# A minibinder for a bacterial SMI1/KNR4 family protein

A cysteine flanked by glycines sits in a loop on this bacterial SMI1/KNR4 family protein. Around it lie aromatic side chains, another cysteine and several acidic residues, and together they form the site for a 91-residue helical minibinder. None of these binders has been made or assayed, and all structures and binding effects are predictions.

Target sequence: MAPNDIATIESALGFFLPKSYVDVVTNYPAELANTEAPDFGLFDDPTLIIDANRTVRTDGYCGEPWPDQYVIIGENGCGDYYVVTKNATQFSVGFADHEAMECNPFASNLDEFVAKLIVEQNGG

Starting binder: MSEEIKKFLKLLVRYVFVLQIIKNRRYRREVVDRLFEEVENFEFEEEDEEIAEEIEEILEEVEEIAKIKDLKEKQMKMKEVHEKLQKIYNN

Backbone model:
Amino acid sequence: MAPNDIATIESALGFFLPKSYVDVVTNYPAELANTEAPDFGLFDDPTLIIDANRTVRTDGYCGEPWPDQYVIIGENGCGDYYVVTKNATQFSVGFADHEAMECNPFASNLDEFVAKLIVEQNGG
Amino acid sequence: MSEEIKKFLKLLVRYVFVLQIIKNRRYRREVVDRLFEEVENFEFEEEDEEIAEEIEEILEEVEEIAKIKDLKEKQMKMKEVHEKLQKIYNN
């Protein structure tokens, strides 16, 4: 993803993206680029990022208000989202589960998140 | 509106919202089937007849939207259904 795309996303959403997240997507992992991960894992398309974040912030998530602190960075295509926290000093990745209605820890940092997605794309 | 119907409407709002955002075709069909089963199994009281009719209209719309092939059009139509159901819930 190009640096200019970051400015487009931030303008559309009305907040700054976490720097660690920006660093990852502007140097999108080569191991994920030719997999399904840009669509079902870690978004690499500004439109997908803007649309997902706007939807939950405008319409709520599964009948509940979306917590302002969570930024959607990816999805599994089954109604669940991967999230990071705005302005956090730690950059853990959470999993917003539409069935449990909970945001559970998924990865302790973005490097671990990417590693988990690479494992998933290679079938384990 | 009774607490039972209010909880049920909230459950339906969750189903319809999820149907708006699901991209996996097989899972979306599963969720549609669950939605229909939930409504079929819910026992409406006589005083809830108007709400029951509105819910049946929602299900008819969901069924028609399920036939749409274009994912983007399907999602946009489901968003409209979600908004309609939210109005019923917020009554």

Each variant carries replacements in the binder and is compared with the running best, initially the starting design.

## Helix 1 and the surrounding contacts

The first variant changes Ile21 to Ala. This isoleucine, at the end of helix 1, rests against the target's Gly79 and Tyr81. Predicted affinity decreases sharply, and no reliable bound arrangement emerges. A glycine leaves room for a partner's side chain, and alanine's methyl group is probably too small to fill the space beside the tyrosine.

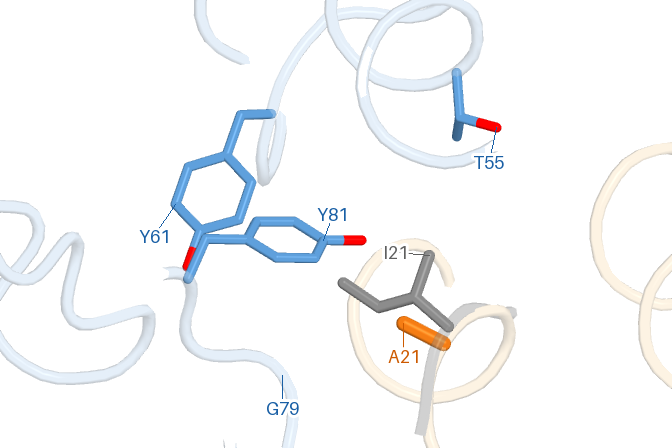
Ile21 to Ala, overlaid on the earlier pose, with the old side chain in gray, the new one in orange and the target's Thr55, Tyr61, Gly79 and Tyr81 in blue. Here and below, any dashes link polar atoms that lie close in one sampled model; the discussion ignores those that don't recur across predictions.

Next come Arg14 to Met, Phe17 to Met and Lys79 to Arg. Arg14 lies against the target's Cys62 and Met101, Phe17 covers its Thr55, Gly60, Tyr61 and Cys62, and Lys79, in helix 4, forms a salt bridge with its Asp59. The result is a large decrease in predicted affinity, with the binder's placement uncertain. Losing the flat ring or the charge at position 14 could each matter, but the effects cannot be separated.

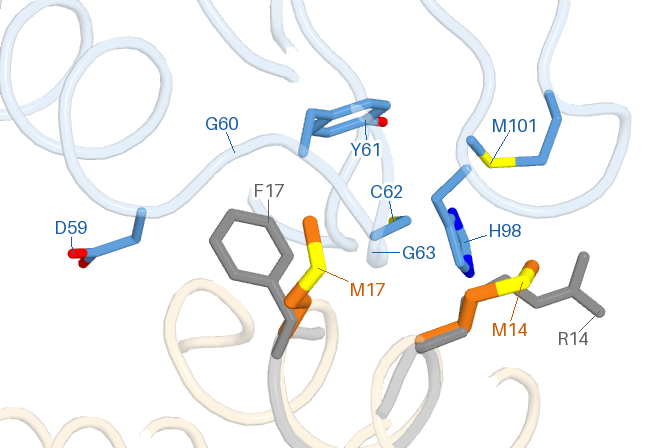
Phe17 to Met and Arg14 to Met, overlaid on the earlier pose near the target's Tyr61, Cys62, His98 and Met101.

Another variant combines Phe17 to Gly, Lys23 to Arg and Tyr27 to Gln. Lys23, in the loop after helix 1, leans on the target's Phe40, pairs with its Glu75 and hydrogen-bonds backbone to backbone with its Gly77. Tyr27, in helix 2, contacts the target's Cys78 and His98 and hydrogen-bonds to His98 and Glu99. Predicted affinity decreases steeply, and the complex cannot be modelled with confidence. Both aromatic rings are gone and glycine tends to weaken a helix, so several causes are plausible.

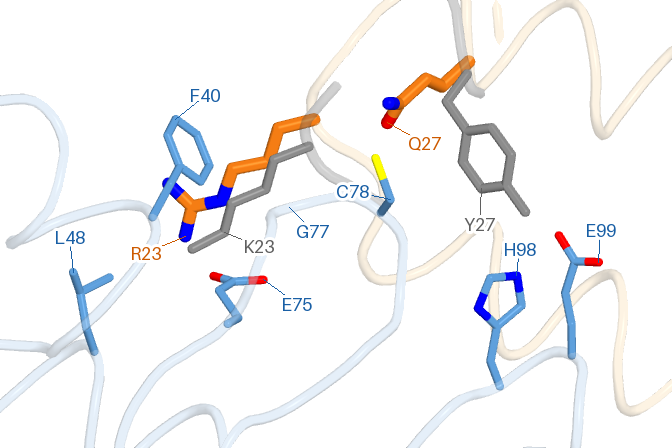
Lys23 to Arg and Tyr27 to Gln, overlaid on the earlier pose beside the target's Phe40, Glu75, Cys78, His98 and Glu99.

Arg14 to Phe, Phe17 to Leu and Lys79 to Asn revisit the binder's contacts with the target's Cys62 loop and Asp59. Here predicted affinity decreases greatly, leaving no dependable pose. The variant removes positive charges facing an acidic surface and trades the ring at position 17 for a branched chain, any of which may contribute.

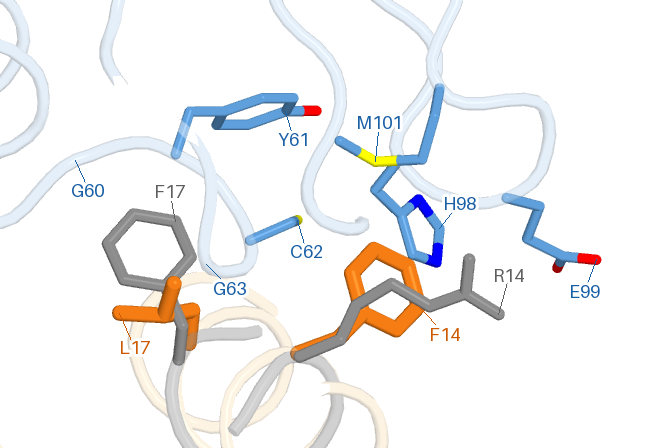
Phe17 to Leu and Arg14 to Phe, overlaid on the earlier pose by the target's Tyr61, Cys62, His98 and Met101.

## Helices 2 and 4 and the lysine loop

Leu71 to Arg alters a helix 4 residue that has no lasting contact with the target. Predicted affinity is essentially unchanged. The arginine makes no lasting contact either, probably because it is too far from the site, and Leu71 stays.

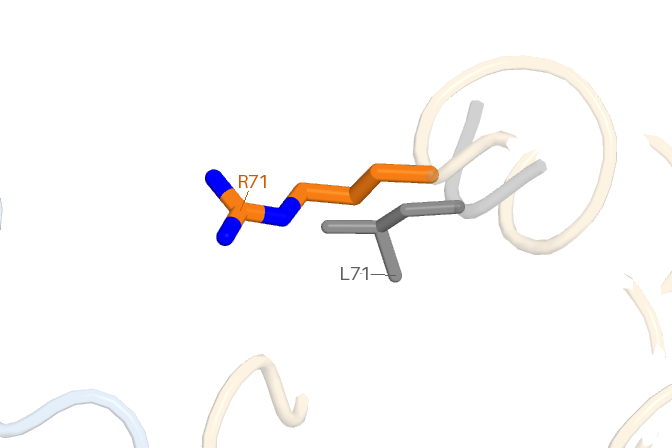
Leu71 to Arg, with no target residue near enough to draw.

Tyr27 to His replaces only the ring that meets the target's Cys78, His98 and Glu99. This brings a large decrease in predicted affinity, and the docking becomes uncertain. Histidine can form hydrogen bonds, but its smaller ring probably neither covers the same surface nor reaches as far as the tyrosine hydroxyl.

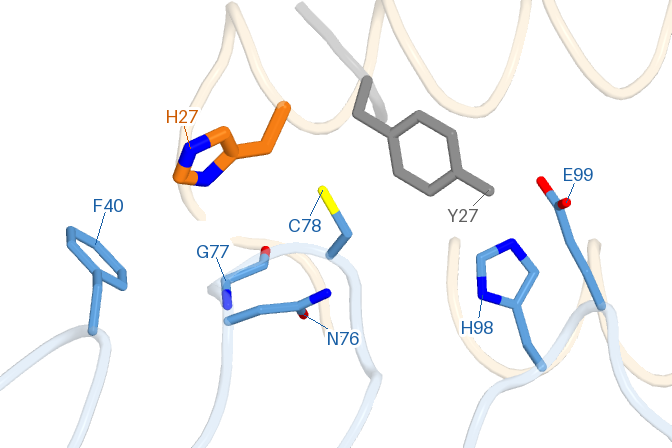
Tyr27 to His beside the target's Cys78, His98 and Glu99.

The next variant has Val13 to Ala, Gln20 to Phe and Lys23 to Arg. Val13 only grazes the target's Gly63 and Gln20 brushes its Thr55 and Asp59, while Lys23 engages its Phe40, Glu75 and Gly77. Predicted affinity decreases by a wide margin.

Ala13 loses touch with the target, and Phe20 rests on the target's Thr55. Arg23 keeps the lysine's partners and adds the target's Asp39 and Leu48. Nearby, binder Ile21 gains contact with the target's Tyr61, but binder Lys10 loses its salt bridge to Glu64 and binder Phe17 leaves Thr55. Helix 1 may have shifted, though the contacts do not show which replacement is responsible.

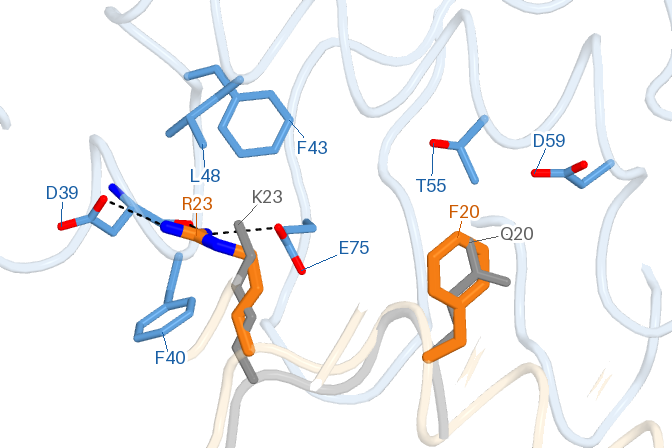
Lys23 to Arg and Gln20 to Phe among the target's Asp39, Phe40, Leu48, Thr55 and Glu75.

Ile21 to Gln, Ile22 to Tyr and Lys23 to Trp rewrite the stretch that meets the target's Gly79 and Tyr81, its Cys78, and its Phe40 and Glu75, respectively. Predicted affinity decreases heavily, and no convincing complex forms. Bulky rings may crowd this close approach to the target's backbone. Tryptophan also cannot form the salt bridge, and glutamine puts a polar group at a nonpolar contact.

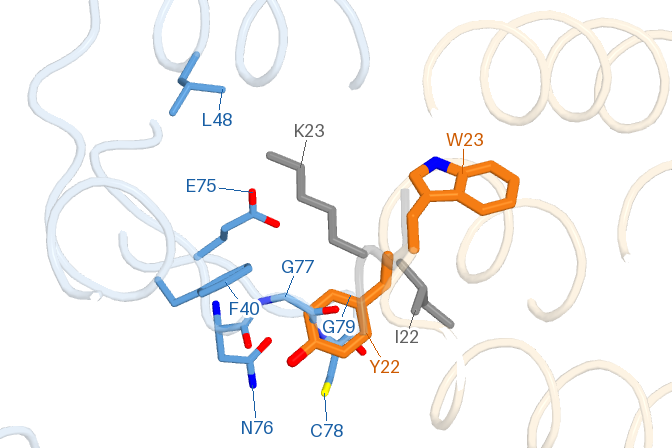
Lys23 to Trp and Ile22 to Tyr, overlaid on the earlier pose near the target's Phe40, Glu75, Gly77 and Cys78.

Gln86 to Met changes a helix 4 residue that just reaches the target's Asp59. Predicted affinity stays about level. Methionine makes no persistent contact, which suggests that the original touch contributes little in this design. Gln86 is retained.

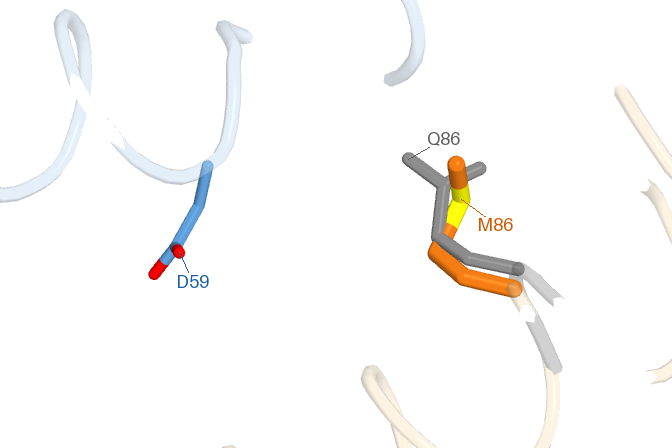
Gln86 to Met near the target's Asp59.

## Between the target's Cys62 and His98, and along the rim

Val18 to Leu lengthens a helix 1 side chain that lies against the target's His98. Predicted affinity increases, and this variant becomes the running best. Leucine keeps the His98 contact and also reaches the target's Cys62, while binder Gln20 gains a hydrogen bond to the target's Asp59. The extra carbon probably fills a gap between the two target loops, and leucine also suits a helix better than valine does.

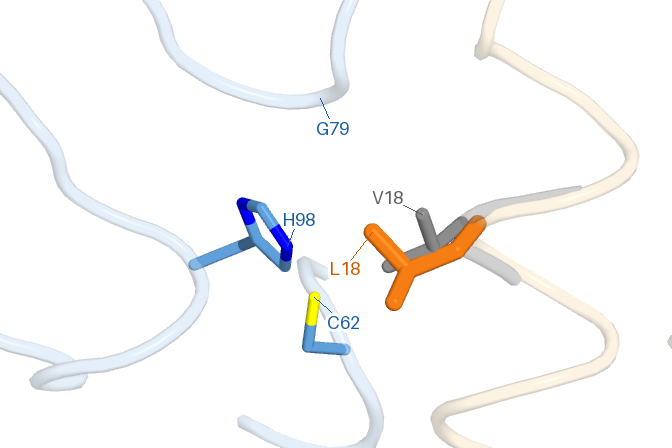
Val18 to Leu among the target's Cys62, Gly79 and His98.

On this background, Leu18 to Thr joins Lys23 to Arg and Lys79 to Arg. The leucine spans the target's Cys62 and His98, and the lysines pair with its Glu75 and Asp59, respectively. A large decrease in predicted affinity follows.

Thr18 retains only His98, and binder Arg14 loses a hydrogen bond that it makes to the His98 backbone in the running best. Both new arginines preserve the salt bridges, and Arg23 adds the target's Asp39. The shorter, more polar threonine may reopen the gap, but Arg23 is also suspect, since every variant containing it has a much lower predicted affinity.

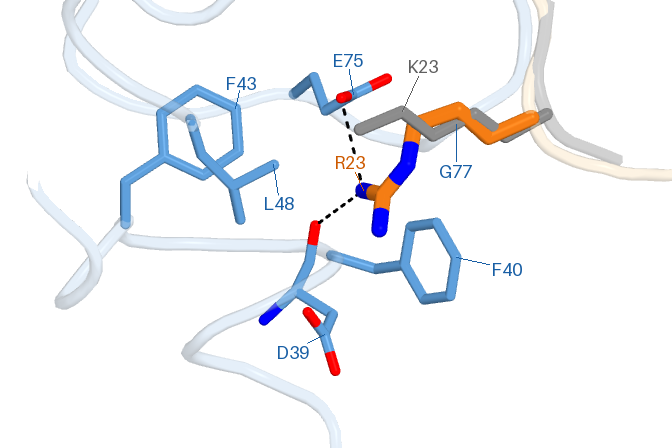
Lys23 to Arg beside the target's Asp39, Phe40, Glu75 and Gly77.

Ile21 to Val, Arg25 to Glu and His82 to Phe are then tried together. Ile21 sits on the target's Gly79 and Tyr81, Arg25 in helix 2 has no regular partner on the target, and His82 in helix 4 rests against the target's Asp59. Predicted affinity decreases drastically, and the binder has no well-defined position. Glu25 adds negative charge near an acidic site and Phe82 offers an aspartate no polar partner, but neither explanation is tested alone.

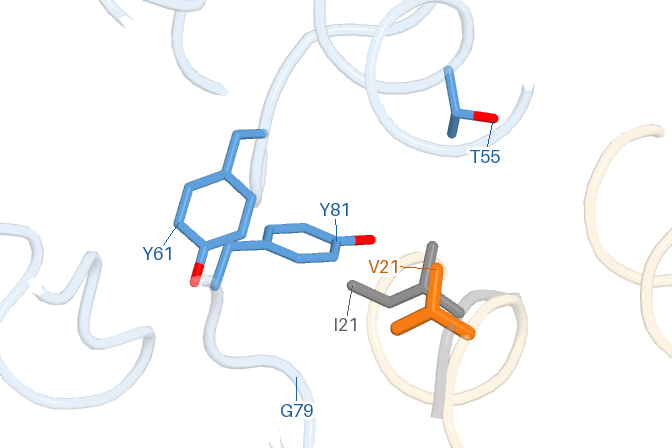
Ile21 to Val, overlaid on the earlier pose near the target's Thr55, Tyr61, Gly79 and Tyr81.

Leu18 to Trp puts a much larger side chain where leucine meets the target's Cys62 and His98. For this variant, predicted affinity decreases strongly. Tryptophan keeps both contacts and extends to the target's Glu99, so the list of partners does not explain the loss. The rigid indole may simply be too big for the space.

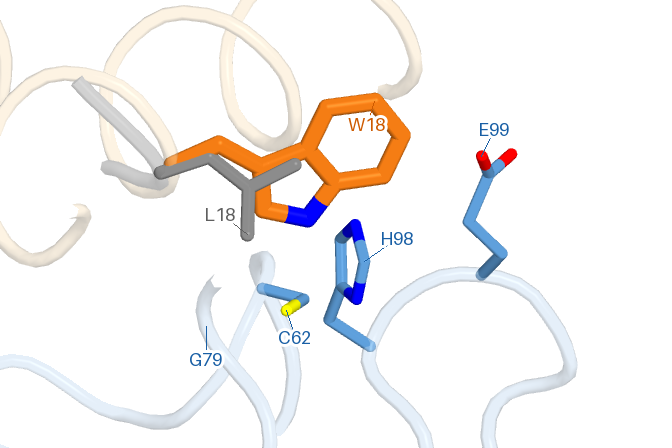
Leu18 to Trp among the target's Cys62, His98 and Glu99.

Another combination is Arg14 to Phe, Leu18 to Thr and Asn24 to Asp. In the running best, Arg14 and Leu18 both contact the target's Cys62, and Arg14 hydrogen-bonds to the backbone of its His98 and Glu99. Asn24, in the binder's loop, touches the target's Cys78 and bonds backbone to backbone with its Gly77. The decrease in predicted affinity is large, and the pose is unresolved. Lost hydrogen bonds, poorer filling and added negative charge could all play a part.

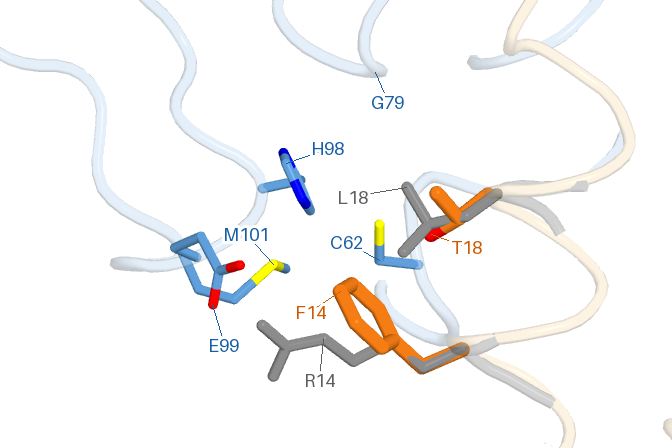
Arg14 to Phe and Leu18 to Thr, overlaid on the earlier pose by the target's Cys62, His98 and Glu99.

Arg14 to Asp, on its own, reverses the charge of the side chain that reaches past the target's Cys62 to the His98 and Glu99 backbone. Predicted affinity decreases sharply, with no trustworthy binding mode. Aspartate is short, cannot donate hydrogen bonds to backbone carbonyls and is likely repelled by the nearby glutamates. Together with the methionine and phenylalanine variants, this suggests that the position needs both length and a positive, hydrogen-donating tip.

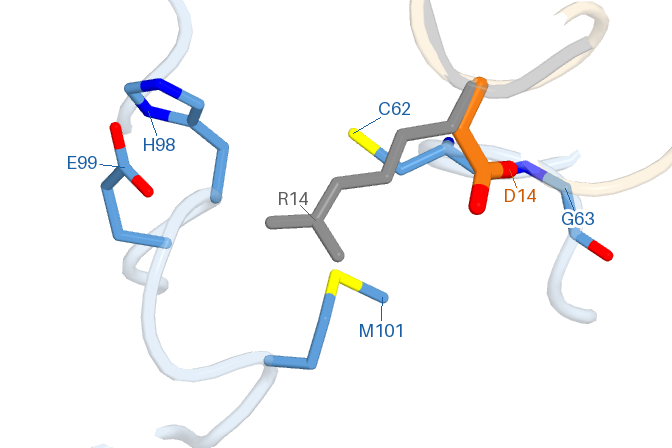
Arg14 to Asp near the target's Cys62, His98, Glu99 and Met101.

Tyr27 to Phe removes just the hydroxyl from the residue that contacts the target's Cys78 and hydrogen-bonds to its His98 and Glu99. Predicted affinity decreases, though not drastically. The ring still lies against Cys78 and His98, but the hydrogen bonds disappear, as does the salt bridge from binder Arg34 to the target's Glu99. The ring thus seems to provide the seating, while the hydroxyl helps organize the polar contacts around it.

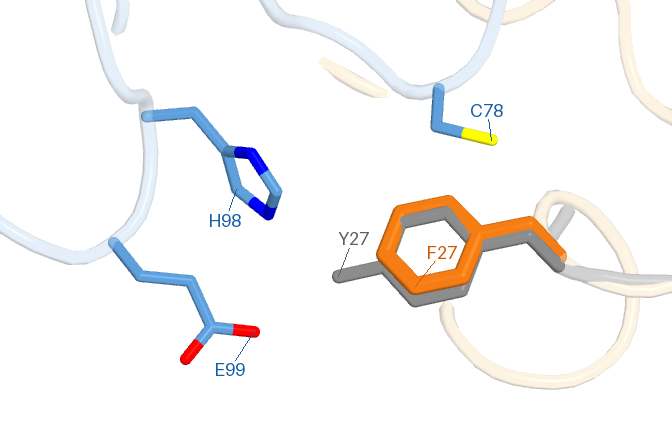
Tyr27 to Phe beside the target's Cys78, His98 and Glu99.

Ile21 to Val next appears with Glu37 to Asp and Lys79 to Arg. Ile21 contacts the target's Gly79 and Tyr81, Glu37 in helix 2 has no stable target contact, and Lys79 pairs with the target's Asp59. Predicted affinity increases, and all three replacements enter the running best.

Arg79 keeps the salt bridge and also lies against Asp59, and binder Gln86 gains a hydrogen bond to that aspartate's backbone. Val21 only skims the target's Thr55, Glu75, Gly79 and Tyr81, Asp37 stays clear of the target, and binder Phe17 loses contact with the target's Thr55 and Gly60. A closer fit of helix 4 at Asp59 may explain the gain, but no replacement is isolated. Val21 and Arg79 are evidently tolerated here, so their earlier variants probably suffer from the accompanying replacements.

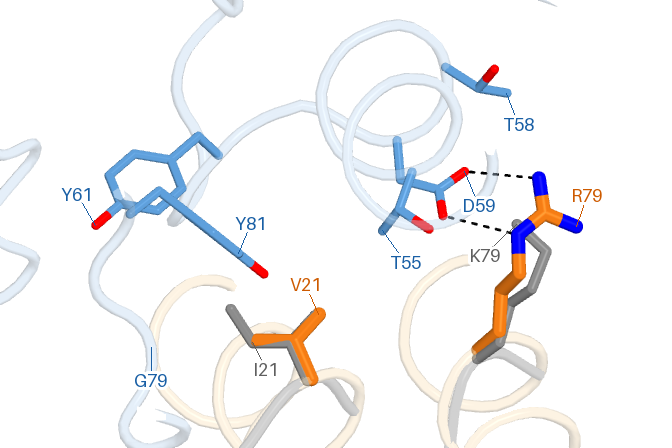
Ile21 to Val and Lys79 to Arg near the target's Thr55, Asp59, Gly79 and Tyr81.

## The whole interface

The best design overall carries Val18 to Leu, Ile21 to Val, Glu37 to Asp and Lys79 to Arg. Its predicted affinity is far higher than that of the starting design, and its interface is modelled with confidence.

Final binder: MSEEIKKFLKLLVRYVFLLQVIKNRRYRREVVDRLFDEVENFEFEEEDEEIAEEIEEILEEVEEIAKIKDLKEKQMKMREVHEKLQKIYNN

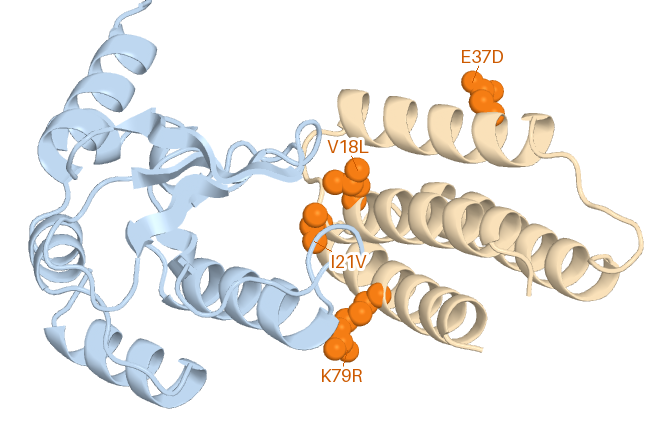
The final complex, with the target in pale blue, the binder in pale orange and the side chains that differ from the start as orange spheres.

## What the target asks of a binder

Around the target's Cys62, Cys78 and His98, the predictions favor closely sized side chains: leucine at binder position 18, tyrosine with its hydroxyl at 27, and arginine at 14 to reach the target's backbone. Position 21 appears to need a branched nonpolar residue, valine or isoleucine. The predictions also support keeping Phe17 against the target's Tyr61 and Cys62, and the binder's Ile22, Lys23 and Asn24 along the target's Gly77 and Cys78, although these positions are only ever changed in combinations.

At the acidic rim, the favored design offers positive partners: binder Lys10 for the target's Glu64, Lys23 for Glu75, Arg34 for Glu99 and Arg79 for Asp59. Binder Gln20, His82 and Gln86 also gather around Asp59.

The predictions argue against alanine at binder position 21, tryptophan at 18, aspartate at 14, and histidine or phenylalanine at 27. With less certainty, they also disfavor threonine at 18 and arginine at 23, even though that arginine reaches more of the target.